# Replacements in a nanobody directed at an LprI family protein

The nanobody covered a surface formed by the ends of helices and their adjoining loops, where exposed leucines and a valine lay among polar side chains and backbone groups. The target was a lysozyme inhibitor LprI family protein from Pseudomonas viridiflava, possibly a single domain of it. Every structure and binding effect described here was predicted by computation, not measured.

Target sequence: RLYVNEISNPDIITCTQASYAKLDKVLNAQYNSLLSELDSPSKSELLSTHKAWVTLKEEYCDDLKHSGAESPVEIISCKTQFTSFRLSEIIYLHTGVVGDGFYKA

Starting nanobody sequence: QVQLVESGGGLVQAGGSLRLSCAASGSSFSSYVMGWYRQAPGKQRDFLAVITRAGSTIYADSVKGRFTISRDNAKNTAYLQMNSLKVEDTAVYYCAARPLLRPNELYWGQGTQVTVSS

A model of the two together, with the target as the first chain:
């Protein structure tokens, strides 16, 4: 799609929600894997910054309702994109891996 | 600050195997994510493999299935098992250590030469 989302039908909403839930599950698994390897000060740091990221994602994407974007698909897609970027960040913080065998972006 | 010394390099025939070791000193080895890289003359340093503290691994596509990274936290040592070696694998091999949450703070070893002859 090249334009602002249309009013969504139930099948599109269901598929979009399932995609988000799957990616969220992957993020949580990778986040917990990293968290389990940290000492207490670093755990506290990651917990605090990840909580702030969750708040940002939820509030930014939910605010799209007020800007005239009333499609649930648009809101869920916003959250999915945030989650995809965060997953890459978590993997990078854990392993230093970015892309095809280089540690650089 | 961790200090890393690679060993196990040398001359090997194509199709052969080598095992590289990376001995760590100076800081707690178990707190690092360990990686292996290589650099051929005139080329950029290439990522090969990384192993987390808990043993999860990521490999570059060019070596997946042929190379295996491992670690022994009790011996403060990381390893790279290299099988089915090709002439293209000829390079200086480096190990690296990375603290978690600090993706830009790599500590490098001095390197060990691997030469694969046909």

Residues are numbered sequentially along each chain, without an antibody numbering scheme. At the start, the binder's CDR2 loop met target E37, H94, T95 and V97, while framework residue F47 also rested on V97. CDR3 reached target L34, E37, L38, S42 and the stretch around Y92 to G96. Each design was made from, and compared with, the best sequence so far, called the parent sequence.

## R53V and A54H

With R53V and A54H, predicted affinity improved over the starting sequence. Both CDR2 positions still packed against target E37 and bonded to it through their backbones. Valine gave up the arginine's hydrogen bond to the E37 backbone, while histidine reached target S36, adding packing and a hydrogen bond. That wider reach may explain the gain, although neither replacement was tested alone. This design became the parent sequence.

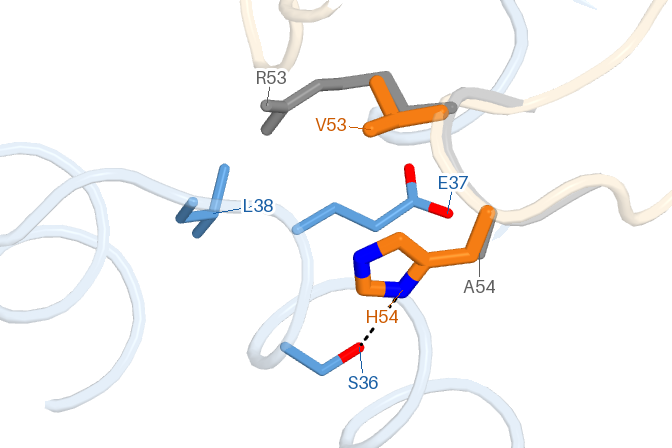
R53V and A54H beside target S36, E37 and L38, with old side chains in gray, new ones in orange and target residues in blue. Each close-up shows one of several predicted models, with close polar atoms joined by dashes; the discussion ignores those that don't recur across predictions.

## I58F and L100F

Once I58F and L100F were introduced, the modelled interaction weakened greatly, and no reliable complex emerged. In the parent sequence, I58 of CDR2 lay on target T95 and V97, and L100 of CDR3 on E37, L38 and H94. Phenylalanine preserves hydrophobicity, but its rigid ring may have been too large for either site. Both replacements were discarded.

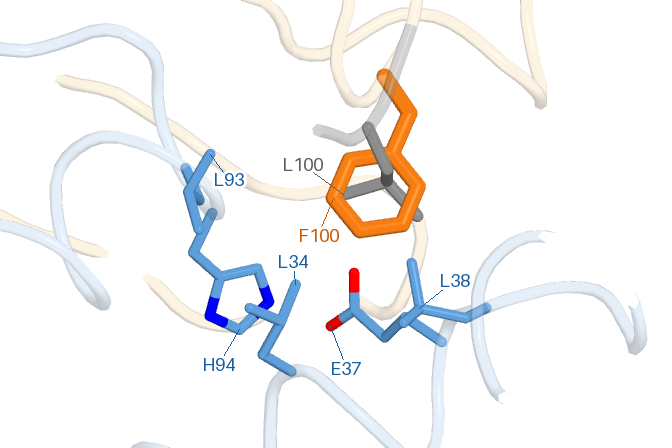
L100F with target L34, E37, L38, L93 and H94.

## P99R

The P99R variant was expected to bind more tightly than the parent sequence. Neither residue made lasting contact with the target from this CDR3 position, so contacts did not explain the gain. Removing proline's backbone constraint may have let the loop settle more favorably. P99R was carried forward.

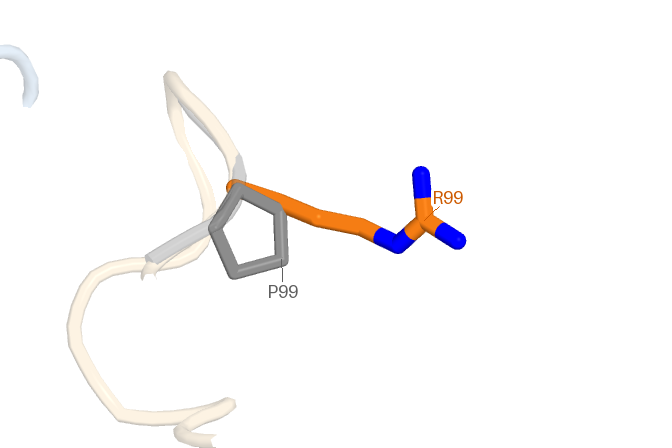
P99R, with no target residue near enough to be drawn.

## R98N and L100V

Together, R98N and L100V were predicted to disfavor complex formation. In CDR3, R98 had packed on target G96, whereas asparagine only grazed T95. V100 kept target L38 and H94 but lost E37. Binder I58 also left target T95 and V97, and binder L101 left S42, suggesting a general loosening. The parent sequence stood.

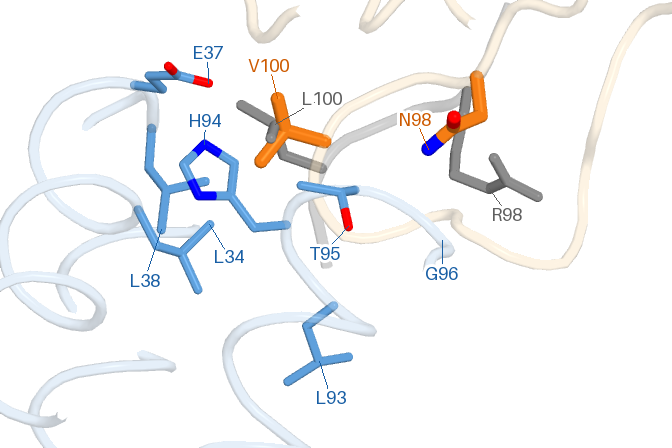
R98N and L100V with target L34, E37, L38 and L93 to G96.

## R98N

On its own, R98N disfavored binding in the model. The shorter asparagine had no persistent target contact, and binder H54 stopped packing on target S36. Arginine's length probably mattered for reaching target G96, and this replacement could have accounted for the preceding loss without L100V. R98 was retained.

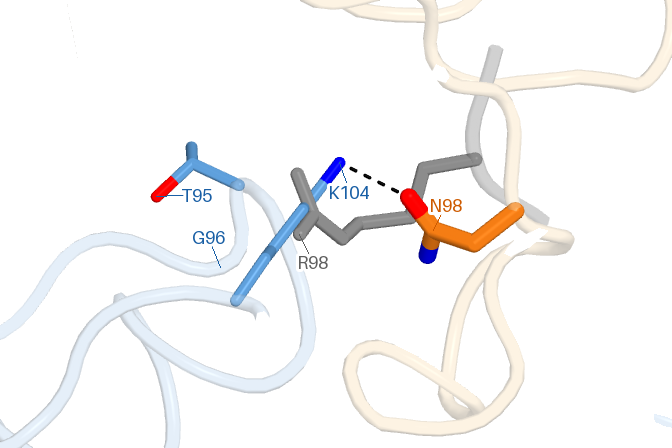
R98N with target T95, G96 and K104.

## V33S and L100V

The pair V33S and L100V improved predicted affinity. V33 in CDR1 had only brushed target H94 and T95, but serine's small hydroxyl side chain formed a hydrogen bond to the H94 backbone. V100 packed only on target L38, giving up E37 and H94. Binder L101 exchanged packing on target L34 for L93, and binder I58 lost T95. The new bond plausibly outweighed the lost packing, but the replacements were not separated. Both entered the parent sequence.

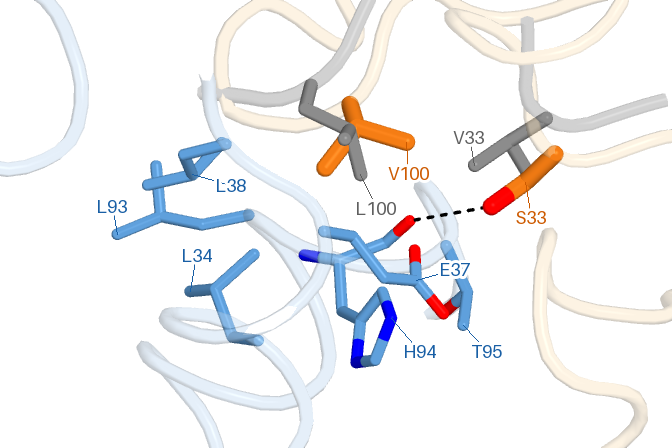
V33S and L100V with target L34, E37, L38 and L93 to T95.

## S33N and S56R

With S33N and S56R, computed affinity fell far below that of the parent sequence. Binder N33 kept the bond to the target H94 backbone, and R56, at a previously unengaged CDR2 position, bonded to the target's own S33. Binder K64 gained a bond to the target A105 backbone, while I58 and L101 regained T95 and L34. However, binder V50 lost target T95 and V97, and binder T52 lost H94. The additions apparently could not compensate for this central packing, and the design was dropped.

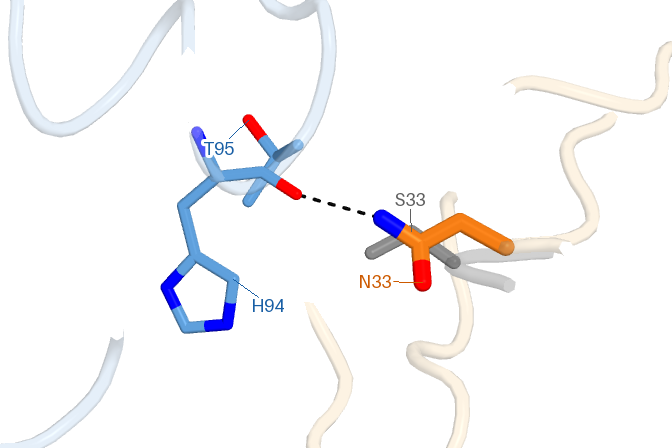
S33N with target H94 and T95.

## H54Y and R102E

Introducing H54Y and R102E sharply weakened the predicted interaction, leaving its geometry uncertain. H54 had engaged target S36 and E37, and R102 of CDR3 formed a salt bridge with target E45 in the parent sequence. Glutamate would be expected to repel E45, while tyrosine might not reproduce histidine's hydrogen bond. Neither was kept.

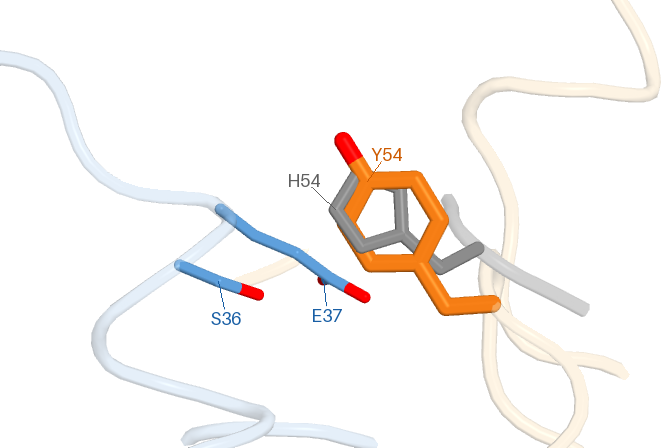
H54Y with target S36 and E37.

## S56G and P103R

The S56G and P103R variant was expected to bind far less tightly, and it could not be placed dependably on the target. S56 had no stable contact to lose, though glycine could have loosened CDR2. P103 of CDR3 had rested on target Y92 and L93, a hydrophobic patch that probably suited a compact ring better than a long, charged chain. The parent sequence was unchanged.

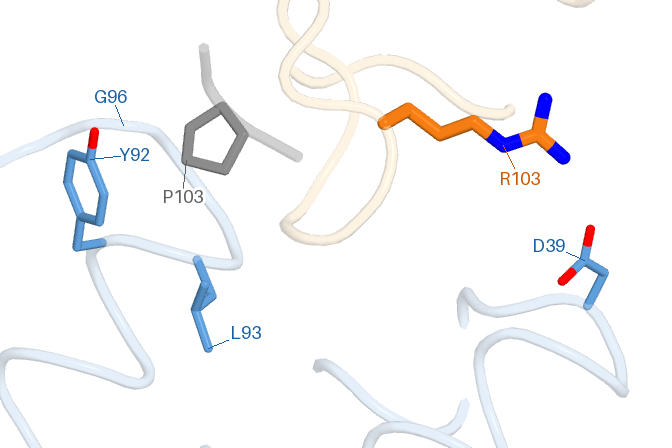
P103R, overlaid on the earlier design's pose, with target D39, Y92, L93 and G96.

## V50K and V100Y

V50K with V100Y strongly disfavored complex formation in the model, which settled on no convincing arrangement. V50 of CDR2 had packed on target T95 and V97, and V100 on L38. Lysine may have forced a charge into the first contact, and tyrosine may have crowded the second. Both were set aside.

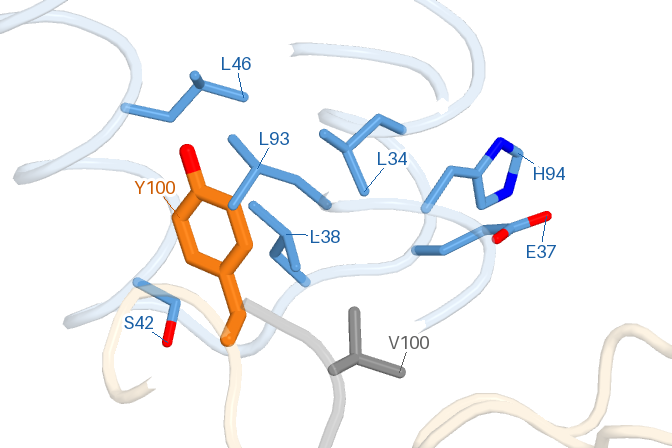
V100Y with target L34, E37, L38, S42, L46, L93 and H94.

## S33T and R98K

S33T and R98K, both within the binding loops, disfavored predicted binding. Threonine kept the bond to the target H94 backbone and added packing on T95. Lysine still packed on target G96 and also bonded to its backbone. Binder V100, however, lost target L38. These conservative replacements may have shifted CDR3, but the contacts did not clearly explain the decline. Neither was adopted.

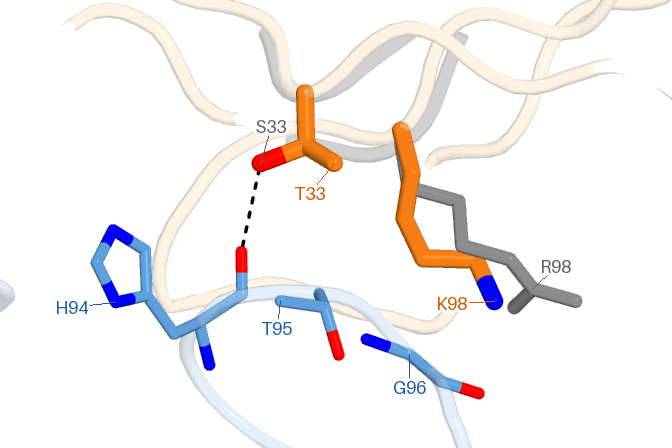
S33T and R98K with target H94, T95 and G96.

## V53I and L101I

The pair V53I and L101I greatly weakened predicted affinity and gave no trustworthy structure. V53 had lain against target E37. L101 of CDR3 had fitted among target L38, S42 and L93, with a backbone-to-backbone hydrogen bond to L93. Isoleucine branches nearer the backbone than leucine and may have upset this fit, although the added bulk at binder position 53 could also have contributed. The design was discarded.

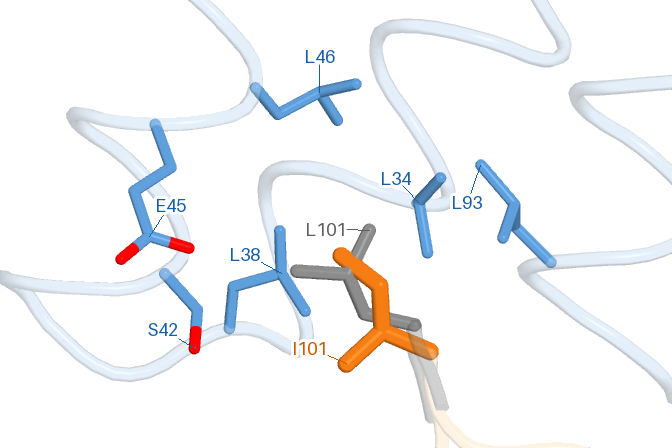
L101I with target L34, L38, S42, E45, L46 and L93.

## H54R and P103Q

With H54R and P103Q, predicted affinity was greatly diminished, and the binder's placement was unresolved. Arginine might have seemed a good partner for target E37, but histidine had supplied a short-range fit against both S36 and E37. Glutamine put a flexible polar chain where proline had met target Y92 and L93. Either could have been responsible, and neither was retained.

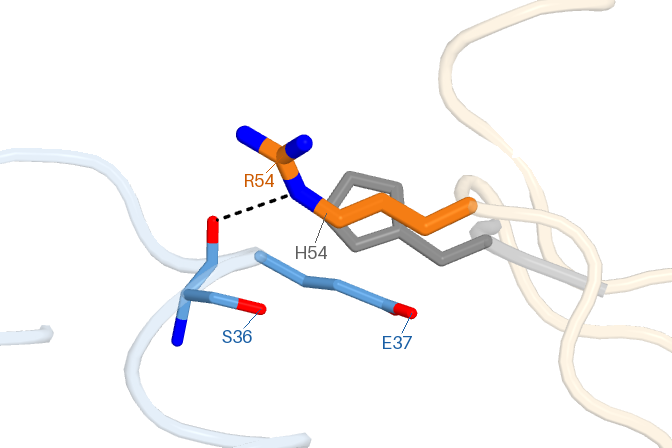
H54R with target S36 and E37.

## T57A and V100F

Once T57A and V100F were introduced, the computed interaction became much weaker, with no well-defined complex. T57 of CDR2 had not consistently touched the target, whereas V100 had packed on target L38. Every design with an aromatic residue at binder position 100 fared this way, suggesting limited room, though each carried a second replacement. The parent sequence stood.

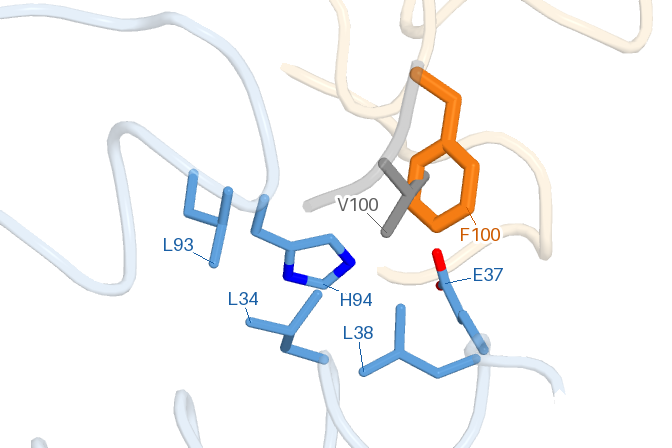
V100F with target L34, E37, L38, L93 and H94.

## S33N and L101F

The S33N and L101F variant was predicted to bind much less tightly. N33 preserved the bond to the target H94 backbone, and F101 kept leucine's contacts while reaching target E45 and L46. Binder R102 gained a bond to target S42, and binder I58 regained T95. In CDR2, however, V50 lost target T95, V53 lost its backbone bond to E37, and H54 traded its bond to S36 for another to E37. The larger side chains may have displaced that loop. Both were dropped.

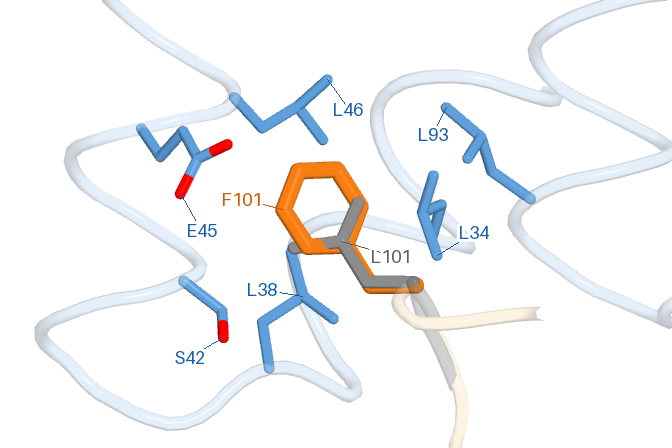
L101F with target L34, L38, S42, E45, L46 and L93.

## T52S and R98K

Together, T52S and R98K were predicted to disfavor complex formation strongly. S52 in CDR2 kept the packing on target H94 and added a bond to E37, K98 stayed on target G96, and binder S33 gained packing on T95. Yet binder H54 lost both its bond and its packing with target S36, and binder I58 left V97. These more distant losses may have outweighed the local gains. Neither replacement was kept.

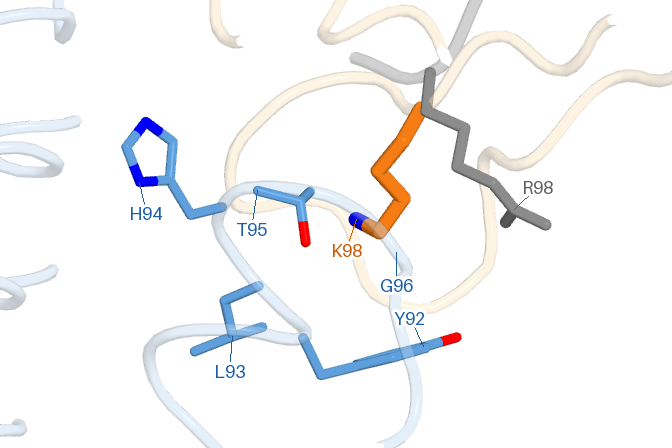
R98K with target Y92 to G96.

## S33Y and L101R

S33Y and L101R within the binding loops strongly disfavored modelled binding, and no credible complex was obtained. Tyrosine was probably too large for the place where serine had bonded to the target H94 backbone. Arginine brought a charge to the site where leucine had packed between target L38 and L93. The design was discarded.

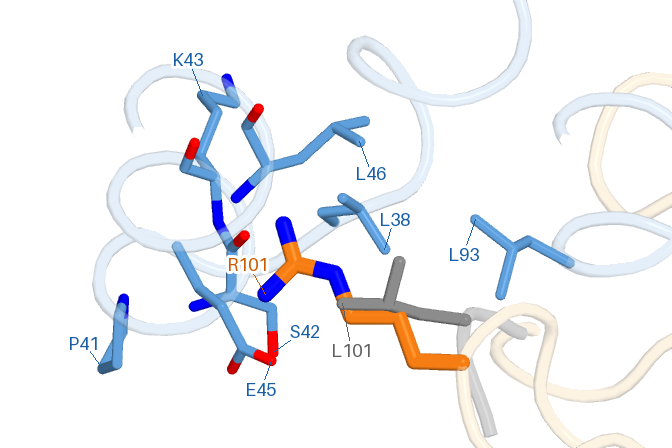
L101R, overlaid on the earlier design's pose, with target L38, P41, S42, K43, E45, L46 and L93.

## What the predictions favored

The best design carried V33S, R53V, A54H, P99R and L100V. It was predicted to bind far better than the starting nanobody, with a confidently modelled interface.

Final nanobody sequence: QVQLVESGGGLVQAGGSLRLSCAASGSSFSSYSMGWYRQAPGKQRDFLAVITVHGSTIYADSVKGRFTISRDNAKNTAYLQMNSLKVEDTAVYYCAARRVLRPNELYWGQGTQVTVSS

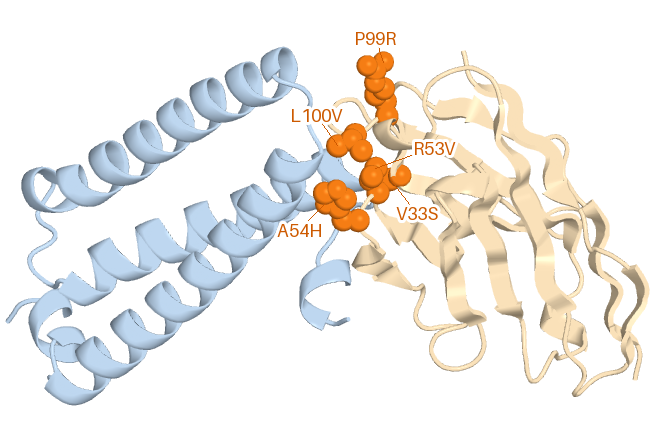
The final complex, with the target in pale blue, the binder in pale orange and side chains that differ from the start as orange spheres.

The predictions favored compact hydrophobic side chains on the target's nonpolar patches. Binder F47, V50 and I58 covered target V97, V100 and L101 covered L38, and L101 and P103 met L93. Around this packing, they favored a small hydroxyl at binder position 33 for the H94 backbone, threonine at 52 against H94, and valine and histidine at 53 and 54 for E37 and S36. In CDR3, R98 reached target G96, R102 paired with E45, and N104 bonded to Y92. Arginine was preferred to proline at binder position 99 despite making no steady contact.

The predictions argued against asparagine at binder position 98. Less certainly, because these replacements came in pairs, they argued against lysine there, aromatic rings at 100, anything larger than serine at 33, charge at 50, an acid at 102, and the substitutes tried for H54, L101 and P103. Added contacts did not ensure better predicted binding, particularly when CDR2 lost part of its hold on target S36 or V97.